The target, a bacterial 3-dehydroquinate dehydratase: MSKVHLNPKIQVIHGPNLNLLGTRDPSVYGTMTLNGINERLVVLAKENRAELRAFQSNVEGEIINAIHAATGWADGIIINPGAFGVYAYAIADALAGTGLPAIEVQISNVQAREEWRSRSVLSPVIVGYIGGLGWHGYILAVQGLLAVIEQRIGSALIA

The starting design, a 70-residue minibinder: MAKIEFIMSEEDVEDSRKAVQRALGAIVLGLSAEGDSLIVETEDEYEEFVVAGTRVLLLEVRREARRRSR

Predicted starting complex, target first:
């Protein structure tokens, strides 16, 4: 008997320093902890008949490996690359290689901070970007990614 | 004979069973609901069609449920 899992599956990947949310620069990042964010995202996904897993690393290679592993499980990716978004082309290549829709989230408005933060190397390989809305950006990203996943399922049948 | 367990959310299972019966009933040999699963039996040649069709029918089931909850 074969098994087919019909609930959308979302992999959330948090980049460097995001393990410190809730304790650093409250005027930039607020007081919500990473675990708090992840718990809310799991609940939100379940309310939308989806499954969600979260992974955080400060190590570029571990993020790349998590992206690779997502192809065996996930229907889409939410990534906050932190500072790696400025220069980690290997993460961009990993995302492109999955064929999965990906949404980038940044907690702060990086356009209003140091100039070197204003560009994301992920832009050519993501389907959307949400910045400057605090941890609520993750909530919006889950909702947006689910809509993108649903649209792709419908379009594949038309083809 | 193909026997397929579709794993979803428990609140979707009965509406999905009804949708599959209505839309795919001509090629479904067995249909039952268990917890968070819908179990469908069909001839081997229809397995891929039933998988693809059930996936789309669940999207409609969920869309309709969202309309009711507003």
């Amino acid at each position: 008997m074969s098994k087919v899992h019909l609930n959308p599956k979302i992999q959330v990947i948090h980049g460097p320093n995001l393990n410190l949310l809730g304790t650093r620069d409250p005027s930039v990042y607020g007081t919500m902890t990473l675990n708090g964010i992840n718990e809310r995202l799991v609940v939100l996904a379940k309310e939308n008949r989806a499954e969600l897993r979260a992974f955080q690393s400060n190590v570029e290679g571990e993020i790349i490996n998590a992206i690779h592993a997502a192809t065996g499980w996930a229907d889409g990716i939410i990534i906050n690359p932190g500072a790696f978004g400025v220069y980690a082309y290997a993460i961009a290549d990993a995302l492109a290689g999955t064929g999965l829709p990906a949404i980038e989230v940044q907690i702060s408005n990086v356009q209003a901070r140091e100039e070197w933060r204003s560009r994301s190397v992920l832009s050519p390989v993501i389907v959307g970007y949400i910045g400057g809305l605090g941890w609520h950006g993750y909530i919006l990203a889950v909702q947006g990614l689910l809509a993108v996943i649903e649209q792709r399922i419908g379009s594949a049948l038309i083809a | 004979m193909a026997k397929i367990e579709f794993i979803m959310s428990e609140e979707d299972v009965e509406d999905s069973r009804k949708a599959v019966q209505r839309a795919l009933g001509a090629i479904v040999l067995g249909l039952s609901a268990e917890g968070d699963s819908l179990i469908v039996e069909t001839e081997d040649e229809y397995e891929e069609f039933v998988v693809a069709g059930t996936r789309v029918l669940l999207l409609e089931v969920r869309r309709e449920a969202r309309r009711r909850s507003r």

The site combines the target's N-terminal segment, M1 to P8, with the region around R49 and a helical surface bearing E150, I153 and L157. The binder's first strand pairs with the target's S2, V4 and L6 through backbone hydrogen bonds. Its first helix offers E11 and D12 to target R49, while its second lies against the N-terminal segment and the helical surface.

All structures and binding effects described here are computed, and none has been measured. Each variant is built on and compared with the reference, the best design so far.

## Variant 1: I39L

I39L is predicted to bind much worse. Binder I39, in the third strand, only grazes target M1, and the variant cannot be placed reliably on the target. So slight a contact does not explain the loss, though moving the side chain's branch point may disturb the binder's sheet.

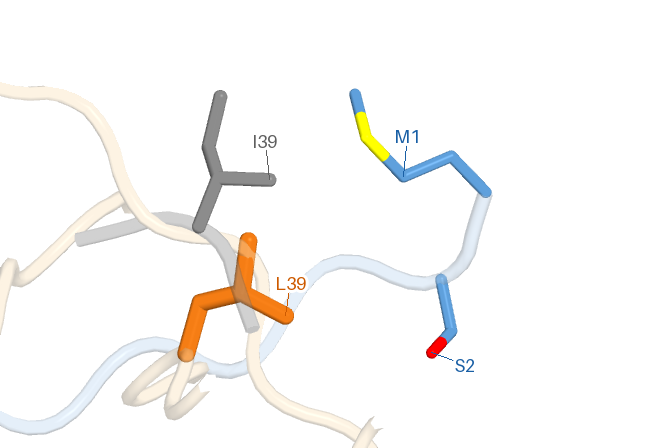
I39L overlaid on the reference pose near target M1 and S2, with the old side chain gray, the new one orange and target residues blue. Only one of the repeated predictions is pictured each time, with dashes for its possible hydrogen bonds; a bond that most other predictions lack is treated as absent in the text.

## Variant 2: I4F, E5R, F6L and R55M

Together, I4F, E5R, F6L and R55M greatly reduce predicted binding, leaving the pose uncertain. The first three alter the pairing strand, where binder F6 rests on target V4 and L6. The last removes a helix arginine lying against target L6 and I153. Their effects cannot be separated.

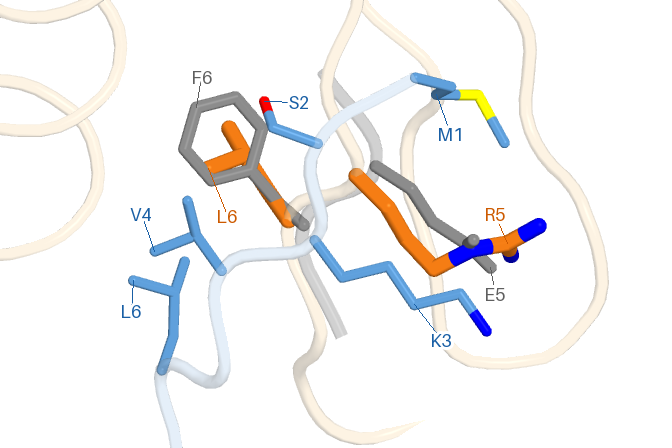
E5R and F6L overlaid on the reference pose, with target M1 to V4 and L6.

## Variant 3: G53A

With G53A, predicted binding is improved. The glycine, in the second helix, has no lasting target contact, whereas alanine just reaches target L157. Alanine also favors helices more than glycine does, so a steadier helix may contribute. This variant becomes the reference.

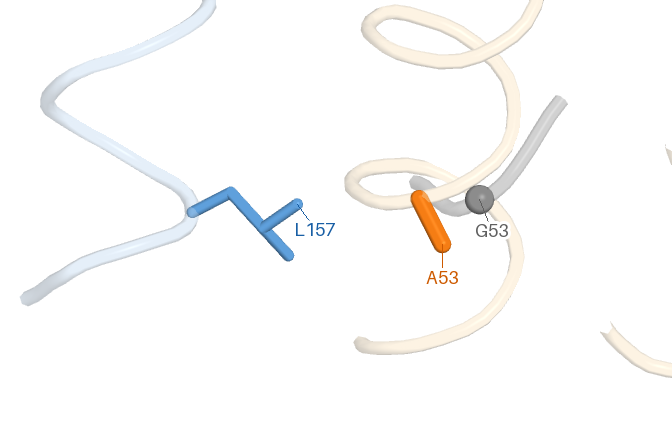
G53A beside target L157.

## Variant 4: D12Y

The D12Y variant is predicted to bind far worse. Tyrosine still lies against target R49 but cannot form the aspartate's salt bridge. Nearby, binder S9 gains contacts with target N7 and R49, and binder R62 trades packing on R49 for a hydrogen bond to its backbone. These apparently do not make up for the lost charge pair.

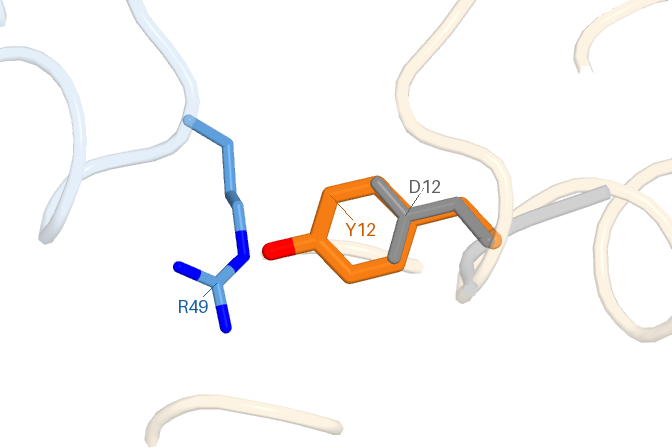
D12Y beside target R49.

## Variant 5: V56M

V56M reduces predicted binding. In the second helix, both valine and methionine meet target L157, so the contacts do not explain the difference. A compact side chain may fit better than a long, flexible one.

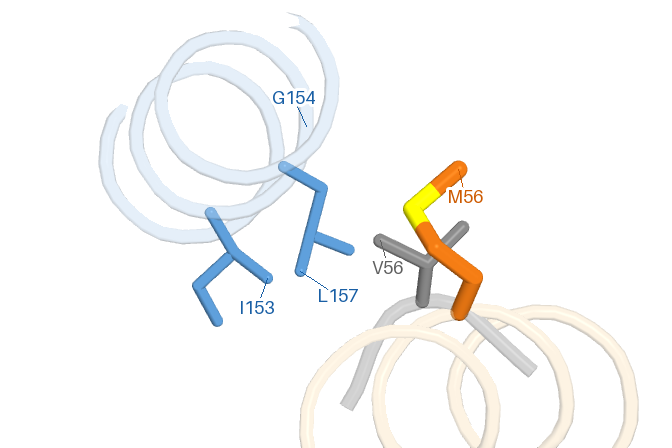
V56M with target I153, G154 and L157.

## Variant 6: S16L

S16L is predicted to bind better. The serine, in the first helix, makes no persistent target contact. Leucine brushes target L6, while binder R55 loosens its contact with that residue. Extra nonpolar surface near L6, or better packing within the binder, could account for the gain. The reference now carries G53A and S16L.

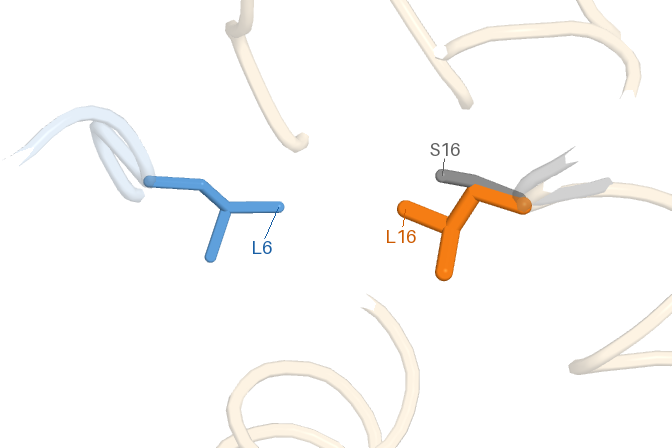
S16L near target L6.

## Variant 7: S69R

After S69R, predicted binding is essentially unchanged. Serine in the binder's C-terminal loop has no regular partner, and arginine brings a positive charge near target R49. Any repulsion seems to cost little, and the change is not kept.

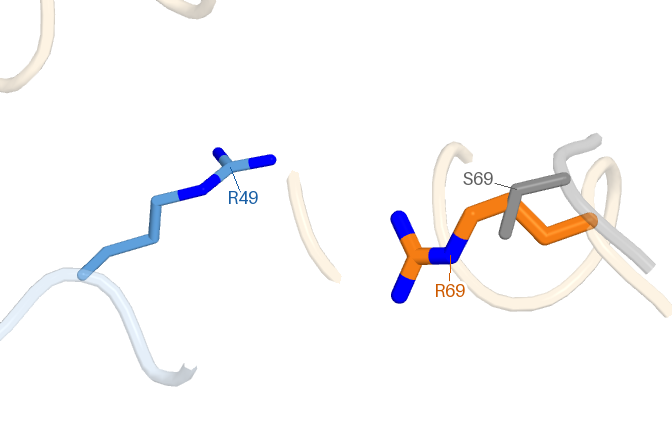
S69R near target R49.

## Variant 8: F6M, E11D, L16Q and R55L

The combination of F6M, E11D, L16Q and R55L is predicted to bind much worse, and no dependable pose emerges. It removes the aromatic ring from target V4 and L6, shortens an acid paired with target R49, and replaces two side chains bordering target L6. Any of these could contribute.

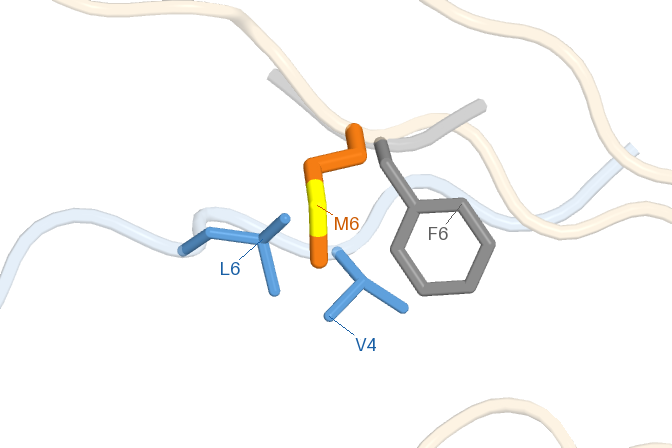
F6M overlaid on the reference pose, with target V4 and L6.

## Variant 9: S9D, L58A, R62F and S69R

Predicted binding is improved when S9D, L58A, R62F and S69R come together. Binder R62 hydrogen-bonds to target N7 but holds a positive charge beside target R49. Phenylalanine removes that charge and spreads across target L6, N7, P8 and R49. The smaller A58 still touches L6, and D9 makes a backbone hydrogen bond with N7.

Binder R69 now rests on target E47 and hydrogen-bonds to its backbone, while remaining near R49. Elsewhere, binder R66 gains contact with target N48, and D12 packs against R49 as E11 ceases to. R62F is a plausible source of the gain, but it is not tested alone. All four changes enter the reference.

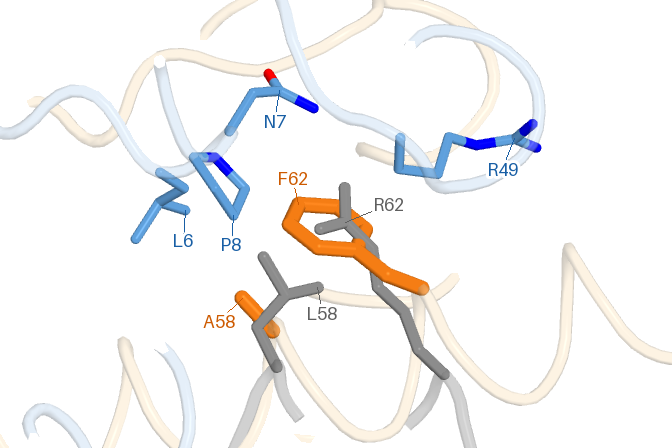
R62F and L58A with target L6, N7, P8 and R49.

## Variant 10: F49A

F49A leaves predicted binding about the same. The ring, on the binder's second helix, touches target L157, and alanine gives up that contact. It appears dispensable, perhaps because binder A52 and V56 also cover L157. The reference keeps F49.

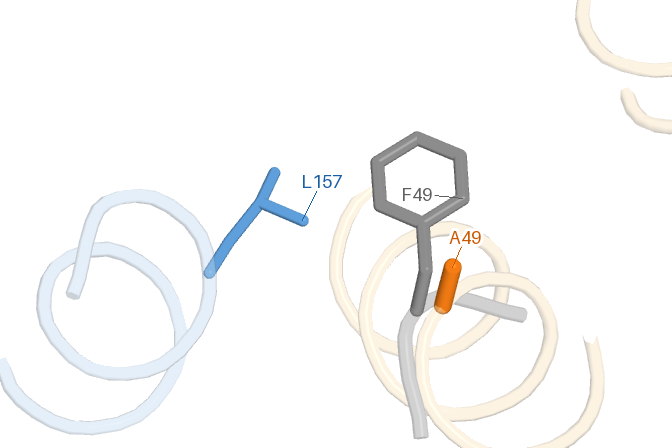
F49A near target L157.

## Variant 11: M8H

With M8H, the design is predicted to bind far worse. Methionine, in the loop after the pairing strand, lies against target L6. Histidine reaches target N7 and R49 as well, but the pose shifts: binder D12 loses its salt bridge and packing with R49, and F62 leaves N7. The rigid, polar ring seems to gain its contacts at the expense of more useful ones.

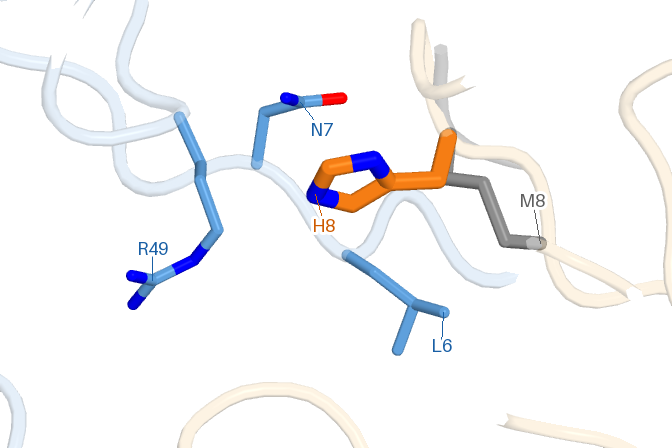
M8H with target L6, N7 and R49.

## Variant 12: G30I

G30I makes no appreciable difference to predicted binding. Neither residue at this position in the second strand engages the target, which fits the outcome. The glycine stays.

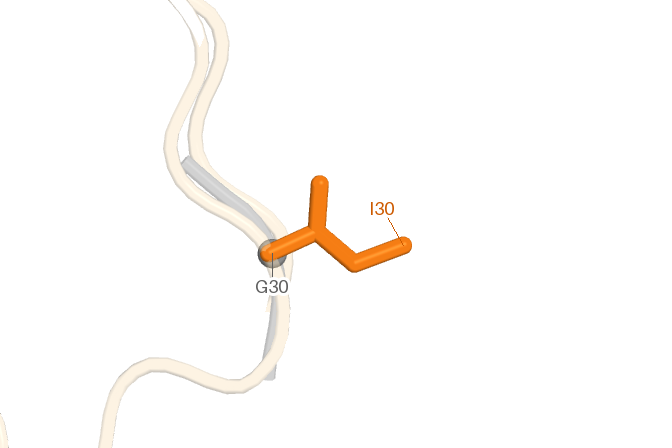
G30I, with no target residue close enough to be drawn.

## Variant 13: E5L, F6L, L16M and R55I

E5L, F6L, L16M and R55I together cause a large drop in predicted binding, with no trustworthy pose. Binder E5 lies along target M1 and K3, while F6, L16 and R55 surround target L6. As in variants 2 and 8, F6 and R55 are replaced together, so neither can be singled out.

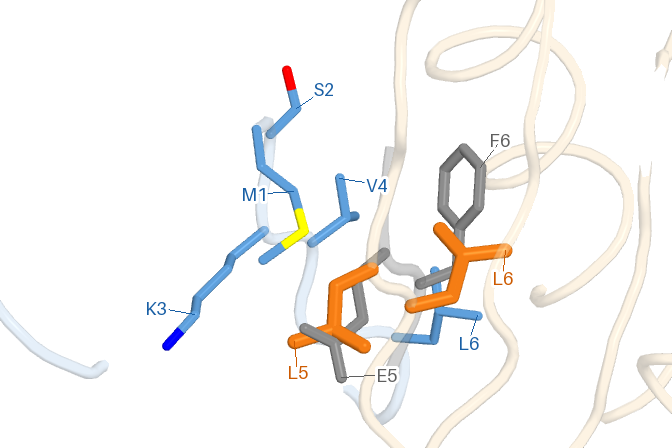
E5L and F6L with target M1 to V4 and L6.

## Variant 14: A58T

Predicted binding holds level with A58T. Threonine touches target L6 just as alanine does, suggesting room for a slightly larger, more polar group on this part of the second helix. The reference retains alanine.

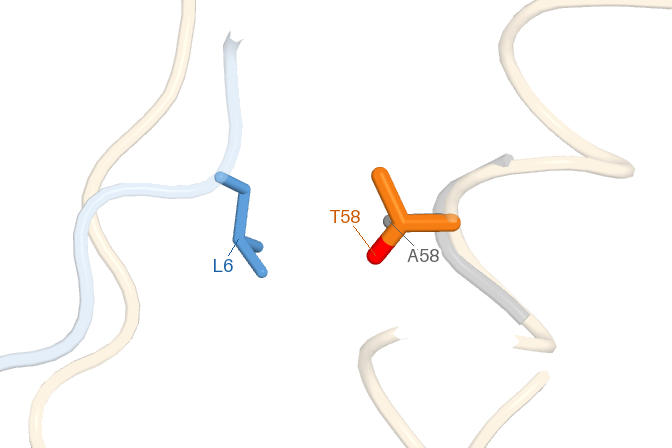
A58T beside target L6.

## Variant 15: D12Y, A52L, R55A and V56I

A variant carrying D12Y, A52L, R55A and V56I is predicted to bind much worse, and its placement is uncertain. It enlarges two side chains facing target L157 and truncates the arginine over target V4, L6 and I153. It also repeats D12Y, already costly alone, so it says little about the other changes.

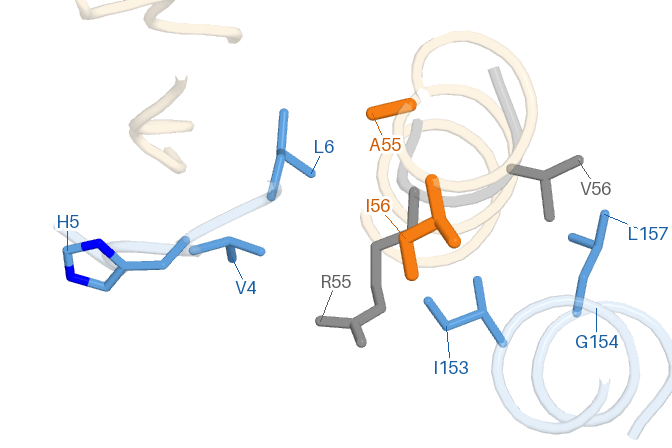
R55A and V56I overlaid on the reference pose, with target V4, H5, L6, I153, G154 and L157.

## Variant 16: D9K

D9K has little effect on predicted binding. Both loop residues form the backbone hydrogen bond with target N7, which probably explains why reversing the charge is tolerated. D9 is retained.

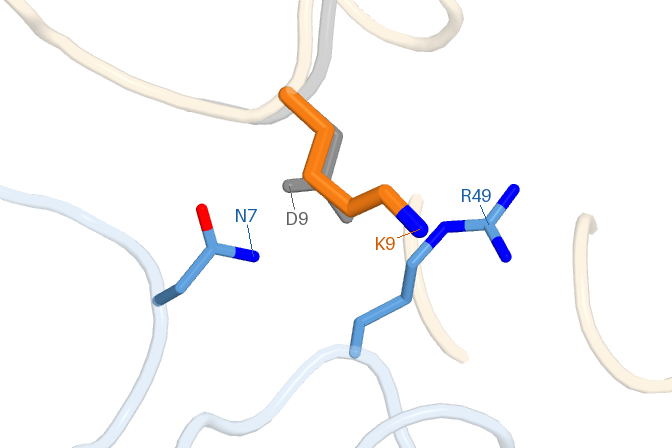
D9K with target N7 and R49.

## Variant 17: R55L

R55L alone sharply reduces predicted binding, and the variant finds no convincing pose. Binder R55 lies across target V4, L6 and I153, linking the N-terminal segment to the helical surface. Although these partners are nonpolar, leucine is no substitute, so arginine's reach or its charged tip may matter. Losing R55 could by itself explain variants 2, 8, 13 and 15, where methionine, leucine, isoleucine and alanine take its place.

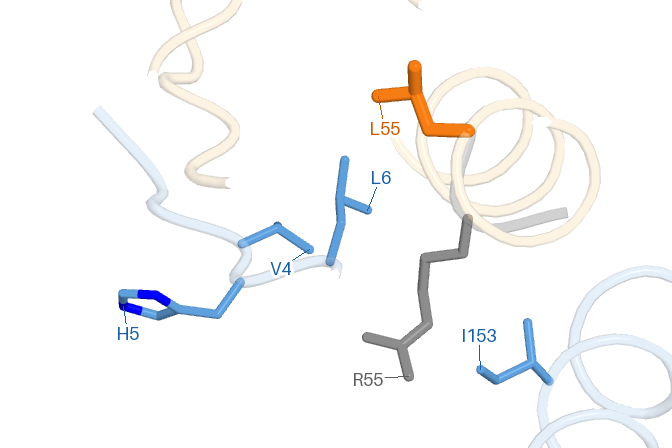
R55L overlaid on the reference pose, with target V4, H5, L6 and I153.

## The final design

The best design overall is variant 9: MAKIEFIMDEEDVEDLRKAVQRALGAIVLGLSAEGDSLIVETEDEYEEFVVAATRVLALEVFREARRRRR

It carries S9D, S16L, G53A, L58A, R62F and S69R. It is predicted to bind far better than the starting design, and its interface is modelled with confidence.

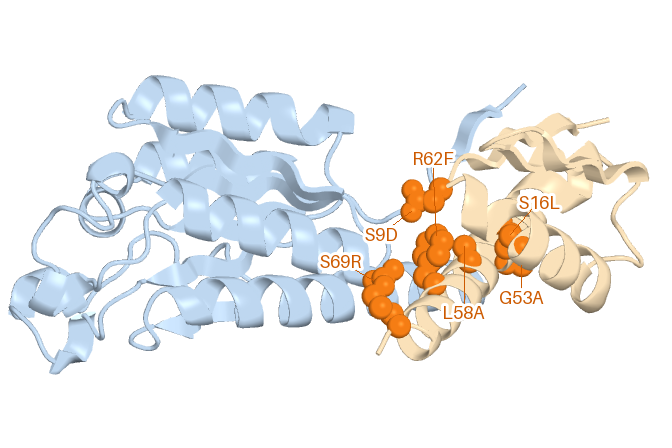
The final complex, with the target pale blue, the binder pale orange and side chains that differ from the start as orange spheres.

## What the target wants

The predictions favor a binder strand paired with the target's S2 to L6, with side chains gathered around target V4 and L6. These include arginine at binder position 55, methionine rather than histidine at 8, and leucine rather than serine at 16. F6 also belongs to this cluster, though it is never changed alone.

At target R49, the predictions favor an acidic partner at binder position 12, accompanied in the best design by E11 and an aromatic ring at 62. Along the target's helical surface they favor compact nonpolar residues, alanine at 53 and valine at 56, while binder L59 covers target I153 and R63 pairs with target E150.

Binder positions 9, 30, 49, 58 and 69 tolerate the single changes tried. The changes to avoid, by these predictions, are replacing R55, giving up the D12 salt bridge, and introducing histidine at 8, methionine at 56 or leucine at 39, even though that last position scarcely meets the target.